Scientist: The target is a C-type lectin domain-containing protein from Trichostrongylus colubriformis.

Target sequence: MLKTSLIFLAMVIISAPGSKGAGTYVAYRKRLTWDQARDFCMEHESHLPVIRSEEENNRVYEFAKKAFAHDNPHFFWIGLRRSGSSWKWVDDSVPTYTKWALNQPDNYRNNENCVHMFLKNADRHWNDHPCNFKSFFVCQNYA

Starting minibinder sequence: MSNMELVLKLELRNKKGDPVTIYIVRDLDTGKYYAVIVFDDDDDDGDDDEVIALALSILSILN

The predicted pose of the binder on its target:
Amino acid sequence: MLKTSLIFLAMVIISAPGSKGAGTYVAYRKRLTWDQARDFCMEHESHLPVIRSEEENNRVYEFAKKAFAHDNPHFFWIGLRRSGSSWKWVDDSVPTYTKWALNQPDNYRNNENCVHMFLKNADRHWNDHPCNFKSFFVCQNYA
Amino acid sequence: MSNMELVLKLELRNKKGDPVTIYIVRDLDTGKYYAVIVFDDDDDDGDDDEVIALALSILSILN
């Protein structure tokens, strides 16, 4: 059941344009392949996480760690994928900040083209992984 | 370690009548609001659109 929108309209007016920076996150406790998760986020006016700094990396990690605590998964998808011989975020930008886990990316068996973030062992570090693996994910809203 | 405070919990049903829960949390370090959406199981996607849209609308208003 939806709430009365008049109160929310007043809050939006108080939060006037220019008061917000980066988007926020929504955690979905369901398991999808990387491509399915990407499409899911896009269908809901969002995208898989794009991470441009250590601060953003820590923020999405801490959120995901709490959001998925009940299920206690090893990792969740982020919006980085191999494109030819390089890496690209889902917004087509090239990463300038990276947080690869030790000895990563390794493209194990030449079959690891998608990127997830660890929630255990190598916490908040990234690993390349097969794109068809089903995992929890986070969508990032546009600012 | 969690810097998140639960602000709102909505227990809803999707078009098929399956329970869907929306948690709205606030990051105490940044003041930003986030959502966690919990589904009953791993089945259908398309029946949840209205619940997801509600969560996104709440976040848009709060942030």

All structures and binding changes here are computational predictions, unconfirmed by measurement.

The first edit is Asn63 to Glu, at the binder's C-terminus, where the asparagine rests against target Thr24. What happens?

Colleague: The design ranks far worse, so the start remains the parent sequence. The variant cannot be placed reliably on the target, which leaves the cause unclear.

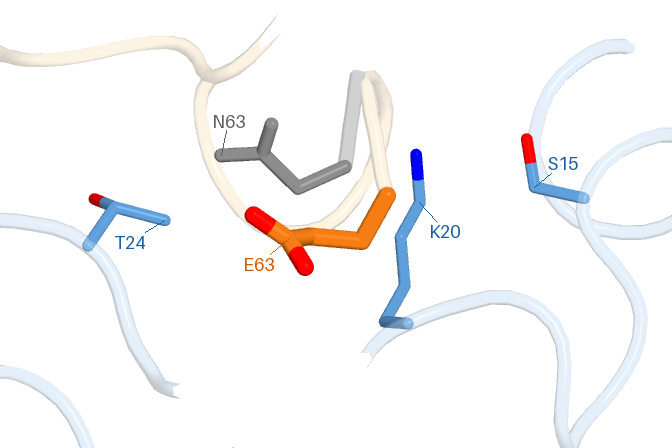
Binder Asn63 to Glu overlaid on the parent pose, with the old side chain gray, the new one orange, and target Ser15, Lys20 and Thr24 blue. Here and below, any dashes link polar atoms that lie close in one sampled model; the description keeps to bonds found in a majority of the models.

Scientist: In the binder's third strand, Val36 contacts target Ala27, Arg29, Phe63 and Ala67. What about Val36 to Glu?

Colleague: That is predicted to weaken binding greatly, and it is dropped. No dependable pose emerges. Despite the nearby arginine, this patch is mostly nonpolar, and burying a charge there is probably costly.

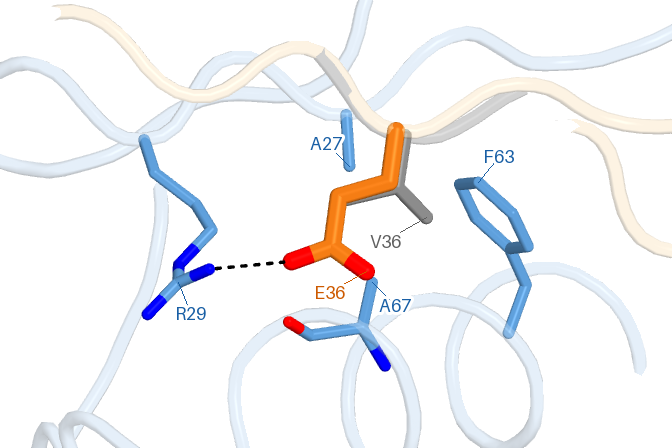
Binder Val36 to Glu, with target Ala27, Arg29, Phe63 and Ala67.

Scientist: Binder Ala35 makes backbone hydrogen bonds with target Tyr25 and Ala27 and touches Val26. How does Ala35 to Asp fare?

Colleague: It ranks far worse, so alanine stays. The binding geometry is uncertain, but a larger, charged side chain may disrupt the close pairing of binder and target strands.

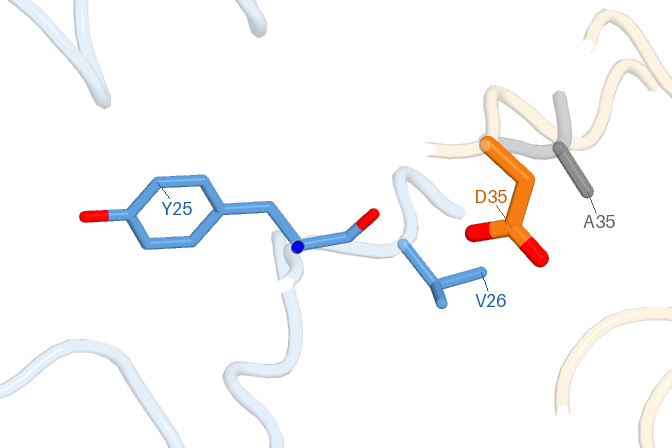
Binder Ala35 to Asp, beside target Tyr25 and Val26.

Scientist: Suppose the binder takes both Ser2 to Asp and Ile37 to Phe. The loop serine grazes target Lys66, while the isoleucine contacts target Val26 and Tyr28 and pairs its backbone with Ala27 and Arg29.

Colleague: Together they are predicted to be strongly deleterious, and neither is kept. There is no trustworthy pose. The ring might crowd the paired strands, but the effects of the edits cannot be separated.

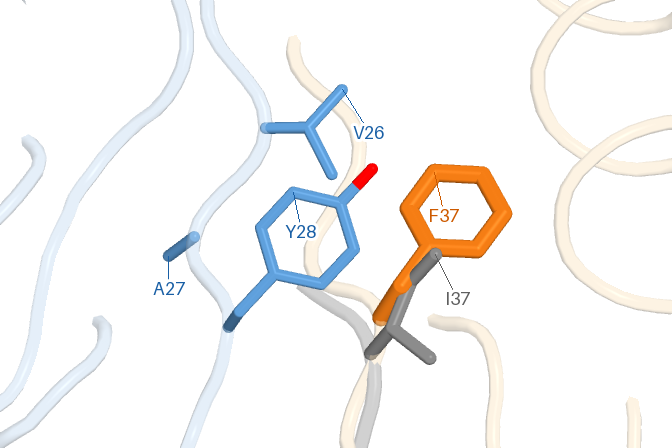
Binder Ile37 to Phe overlaid on the parent pose, with target Val26, Ala27 and Tyr28.

Scientist: Further along that strand, binder Val38 lies against target Arg29. What does Val38 to Asp do?

Colleague: It is predicted to strengthen binding and enters the parent sequence. The pose shifts, and the aspartate keeps the Arg29 contact while adding a salt bridge. Pairing opposite charges probably explains the gain.

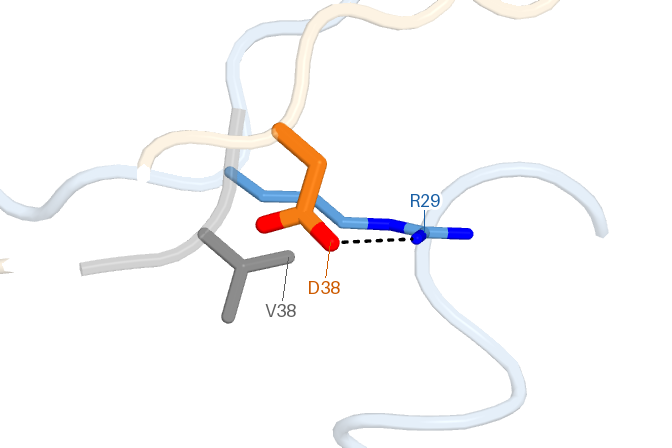
Binder Val38 to Asp, next to target Arg29.

Scientist: Next come Met4 to Phe and Ala53 to Asn together. Met4, in the binder's first strand, contacts target Phe63 and Lys66. Ala53, in its helix, has no consistent target contact.

Colleague: This design ranks better, and both edits carry forward. Phe4 meets the same residues on the target helix, and Asn53 brushes target His44. An aromatic ring may fit against Phe63 more snugly, though neither edit can be credited alone.

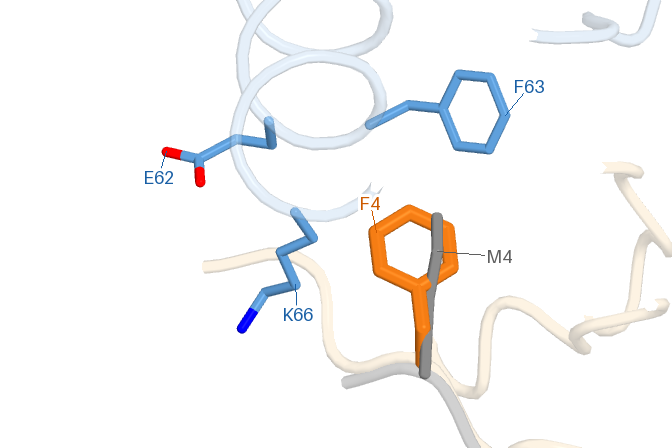
Binder Met4 to Phe, with target Glu62, Phe63 and Lys66.

Scientist: Asp49 in the binder helix hydrogen-bonds to target His44. How about Asp49 to Leu?

Colleague: The edit is predicted to diminish binding, so aspartate remains. Leucine only skims the histidine, and its side chain cannot hydrogen-bond, which likely accounts for the loss.

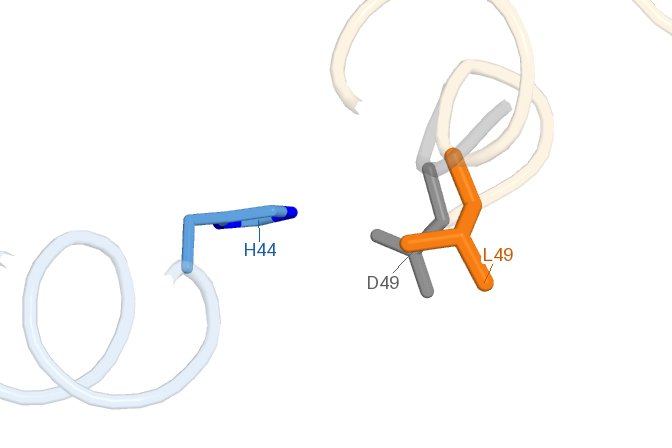
Binder Asp49 to Leu, near target His44.

Scientist: Binder Asn63 now touches target Thr24 only lightly. What follows from Asn63 to Tyr?

Colleague: It ranks far worse than the parent sequence and is discarded. Tyrosine settles against Thr24, and binder Phe4 gains contact with target Glu62, so the contacts do not explain the drop.

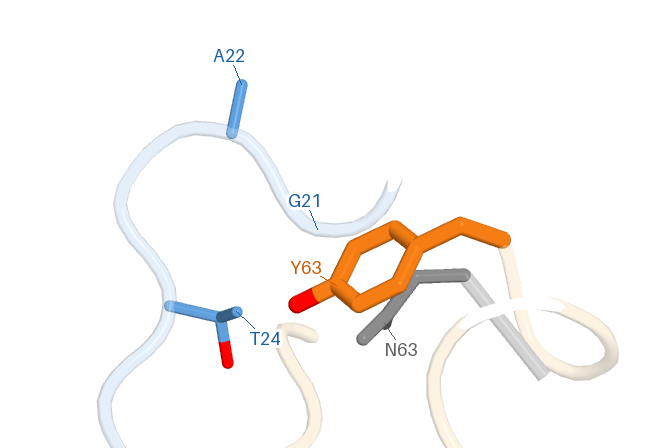
Binder Asn63 to Tyr, with target Gly21, Ala22 and Thr24.

Scientist: In a binder loop, Asp42 forms a salt bridge with target Arg31. What is the effect of Asp42 to Pro?

Colleague: It is predicted to boost binding and is adopted. Proline lies against target Arg31 and Phe136 and makes a backbone hydrogen bond with Arg31. Binder Asp43 takes over the salt bridge, binder Asp44 gains a backbone hydrogen bond to target Lys30, and binder Phe4 reaches target Glu62. Proline's rigidity may hold the loop in a shape that suits this surface.

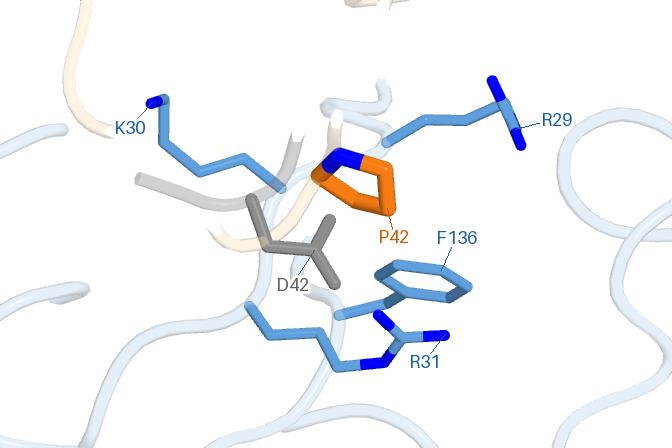
Binder Asp42 to Pro, with target Arg29, Lys30, Arg31 and Phe136.

Scientist: And Asp38 to Glu, at the binder's salt bridge with target Arg29?

Colleague: That is predicted to be neutral, and the parent sequence keeps aspartate. Glutamate preserves both contact and bridge, suggesting that charge matters more than length here.

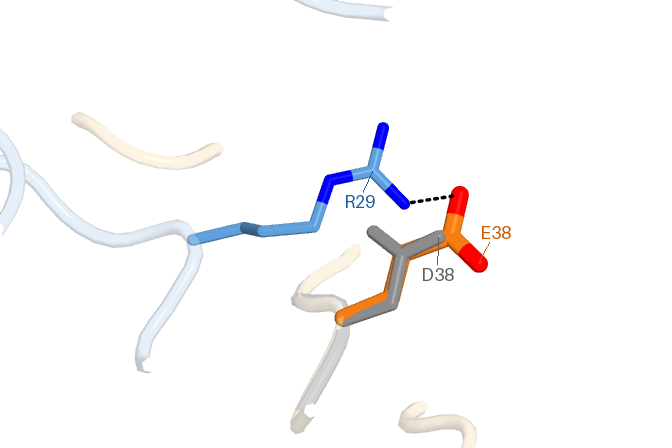
Binder Asp38 to Glu beside target Arg29, with the parent overlaid on the new pose.

Scientist: Leu59, in the binder helix, grazes target Val26 and Asn141. How does Leu59 to Arg compare?

Colleague: It ranks far worse, so leucine stays. Arginine contacts Val26 and hydrogen-bonds to Asn141, and binder Leu56 also reaches Val26. These gains do not explain the result, though partly burying a charge might outweigh them.

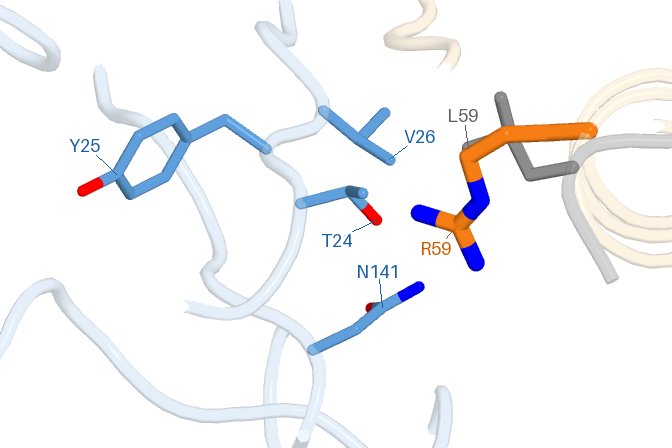
Binder Leu59 to Arg, with target Thr24, Tyr25, Val26 and Asn141.

Scientist: Back in the third strand, binder Tyr33 has only marginal contact with target Thr24. What about Tyr33 to Phe?

Colleague: The ranking is about the same, and the edit is not kept. Phenylalanine is just as peripheral, so the hydroxyl seems to add little.

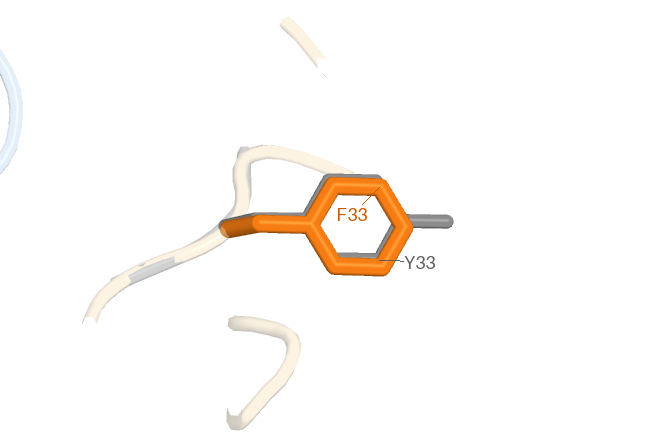
Binder Tyr33 to Phe, with no target residue near enough to be drawn.

Scientist: Its neighbor Tyr34 sits against target Thr24, Tyr25, Arg59 and Phe63. What does Tyr34 to Phe do?

Colleague: It is predicted to be neutral, leaving the parent sequence unchanged. The ring keeps those contacts, and binder Asp27 gains a salt bridge with target Arg59. The ring probably matters more than its hydroxyl.

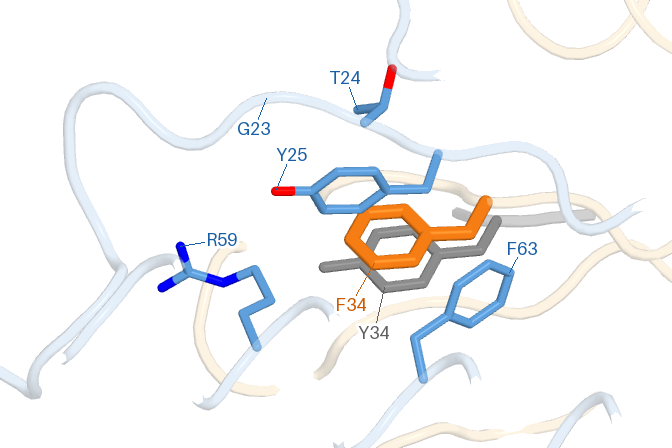
Binder Tyr34 to Phe, with target Thr24, Tyr25, Arg59 and Phe63.

Scientist: Consider binder Ile37 to Leu. The isoleucine still contacts target Val26 and Tyr28, with backbone bonds to Ala27 and Arg29.

Colleague: This design ranks about level, so isoleucine is retained. Leucine loses Val26 but keeps Tyr28 and the backbone bonds. An aliphatic side chain of similar size apparently suffices.

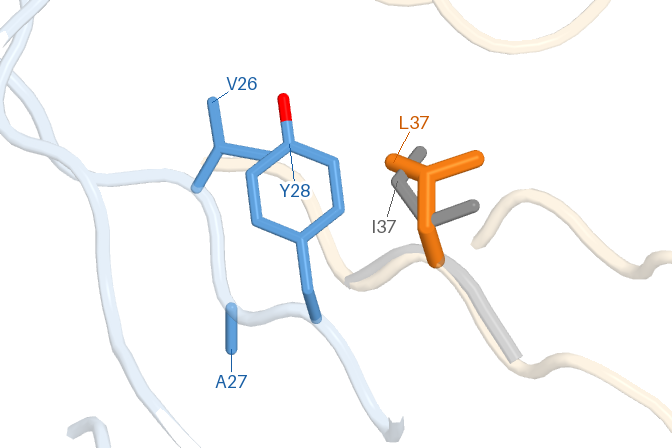
Binder Ile37 to Leu, with target Val26, Ala27 and Tyr28.

Scientist: From the binder helix, Ile52 nestles against target Tyr28, Phe40 and His44. How does Ile52 to Tyr fare?

Colleague: It is predicted to weaken binding sharply and is set aside. Tyrosine keeps those partners and adds target Val26, so lost contacts are not the cause. It may be too bulky or polar for this site.

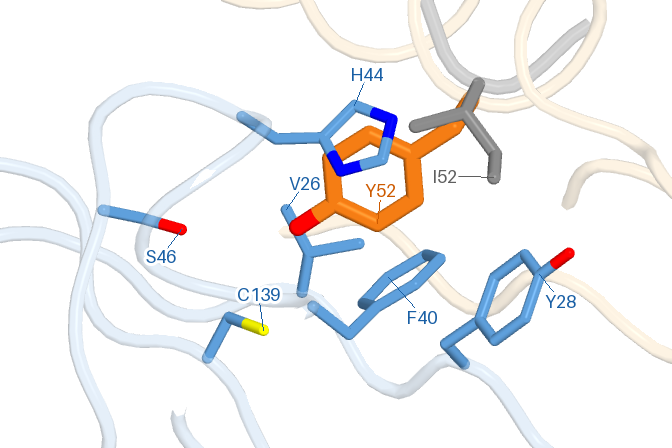
Binder Ile52 to Tyr, with target residues including Val26, Tyr28, Phe40 and His44.

Scientist: Binder Pro42 contacts target Arg31 and Phe136 and bonds to the arginine's backbone. What happens with Pro42 to Ala?

Colleague: The design ranks worse, and proline stays. Alanine has no lasting target contact, and binder Asp43 and Asp44 lose their links to target Arg31 and Lys30. That supports the idea that proline organizes the loop.

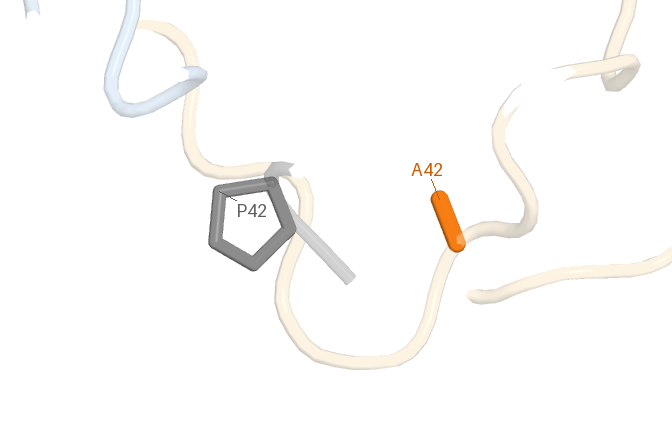
Binder Pro42 to Ala, with the parent overlaid on the new pose and no target residue close enough to draw.

Scientist: Phe39, in the binder's third strand, lies against target Tyr28, Arg29 and Lys30. And Phe39 to Leu?

Colleague: That is predicted to be strongly deleterious and is not adopted. Leucine retains only Lys30, while binder Pro42 loses its backbone bond and Asp43 its salt bridge to target Arg31. The ring probably both covers Tyr28 and steadies the adjoining loop.

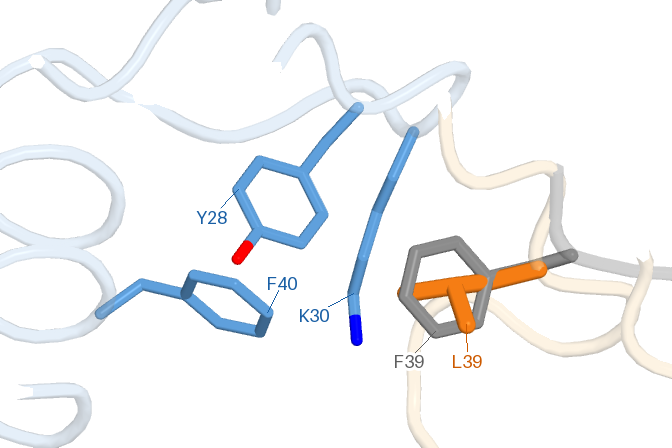
Binder Phe39 to Leu near target Tyr28, Lys30 and Phe40, with the parent overlaid on the new pose.

Scientist: What about Phe4 to Gln with Val36 to Met? Binder Phe4 contacts target Glu62 and Phe63, and binder Val36 contacts target Ala27, Phe63 and Ala67.

Colleague: The pair ranks far worse, and both are dropped. Glutamine only brushes target Phe63 and Lys66, while methionine keeps valine's partners. Lost aromatic packing, crowding by methionine, or both could be responsible.

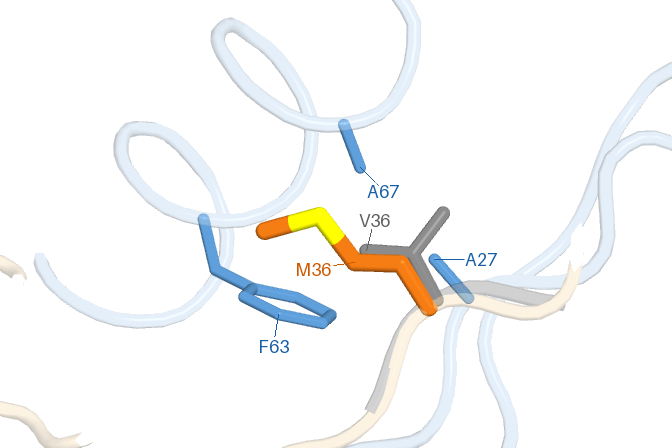
Binder Val36 to Met, with target Ala27, Phe63 and Ala67.

Scientist: Which design is best overall?

Colleague: The one carrying Met4 to Phe, Val38 to Asp, Asp42 to Pro and Ala53 to Asn. It ranks far better than the start, and its interface is predicted with confidence.

Final sequence: MSNFELVLKLELRNKKGDPVTIYIVRDLDTGKYYAVIDFDDPDDDGDDDEVINLALSILSILN

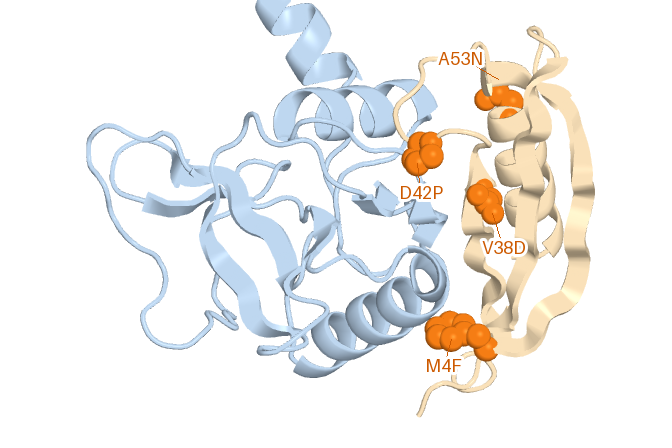
The whole final complex, with the target pale blue, the binder pale orange, and side chains that differ from the start as orange spheres.

Scientist: So what does this target want from a binder?

Colleague: The predictions favor a strand that pairs with the target backbone from Tyr25 to Arg29 through binder positions 35 and 37. Along it, they favor an aromatic ring at 34, alanine at 35, valine at 36, isoleucine or leucine at 37, and phenylalanine at 39. Either acidic residue at 38 complements target Arg29, and proline at 42 appears to position the binder's acidic loop against target Lys30 and Arg31.

From the binder helix, they favor a hydrogen-bonding Asp49 facing target His44, and Ile52 against target Tyr28 and Phe40. Binder Phe4 covers target Phe63, although its support comes only from paired edits.

They disfavor acidic side chains at binder positions 35 and 36, leucine at 39 or 49, tyrosine at 52, arginine at 59, and glutamate or tyrosine at 63. Larger side chains that add contacts can still rank far worse, so matching local shape and charge appears to matter more than touching more of the target.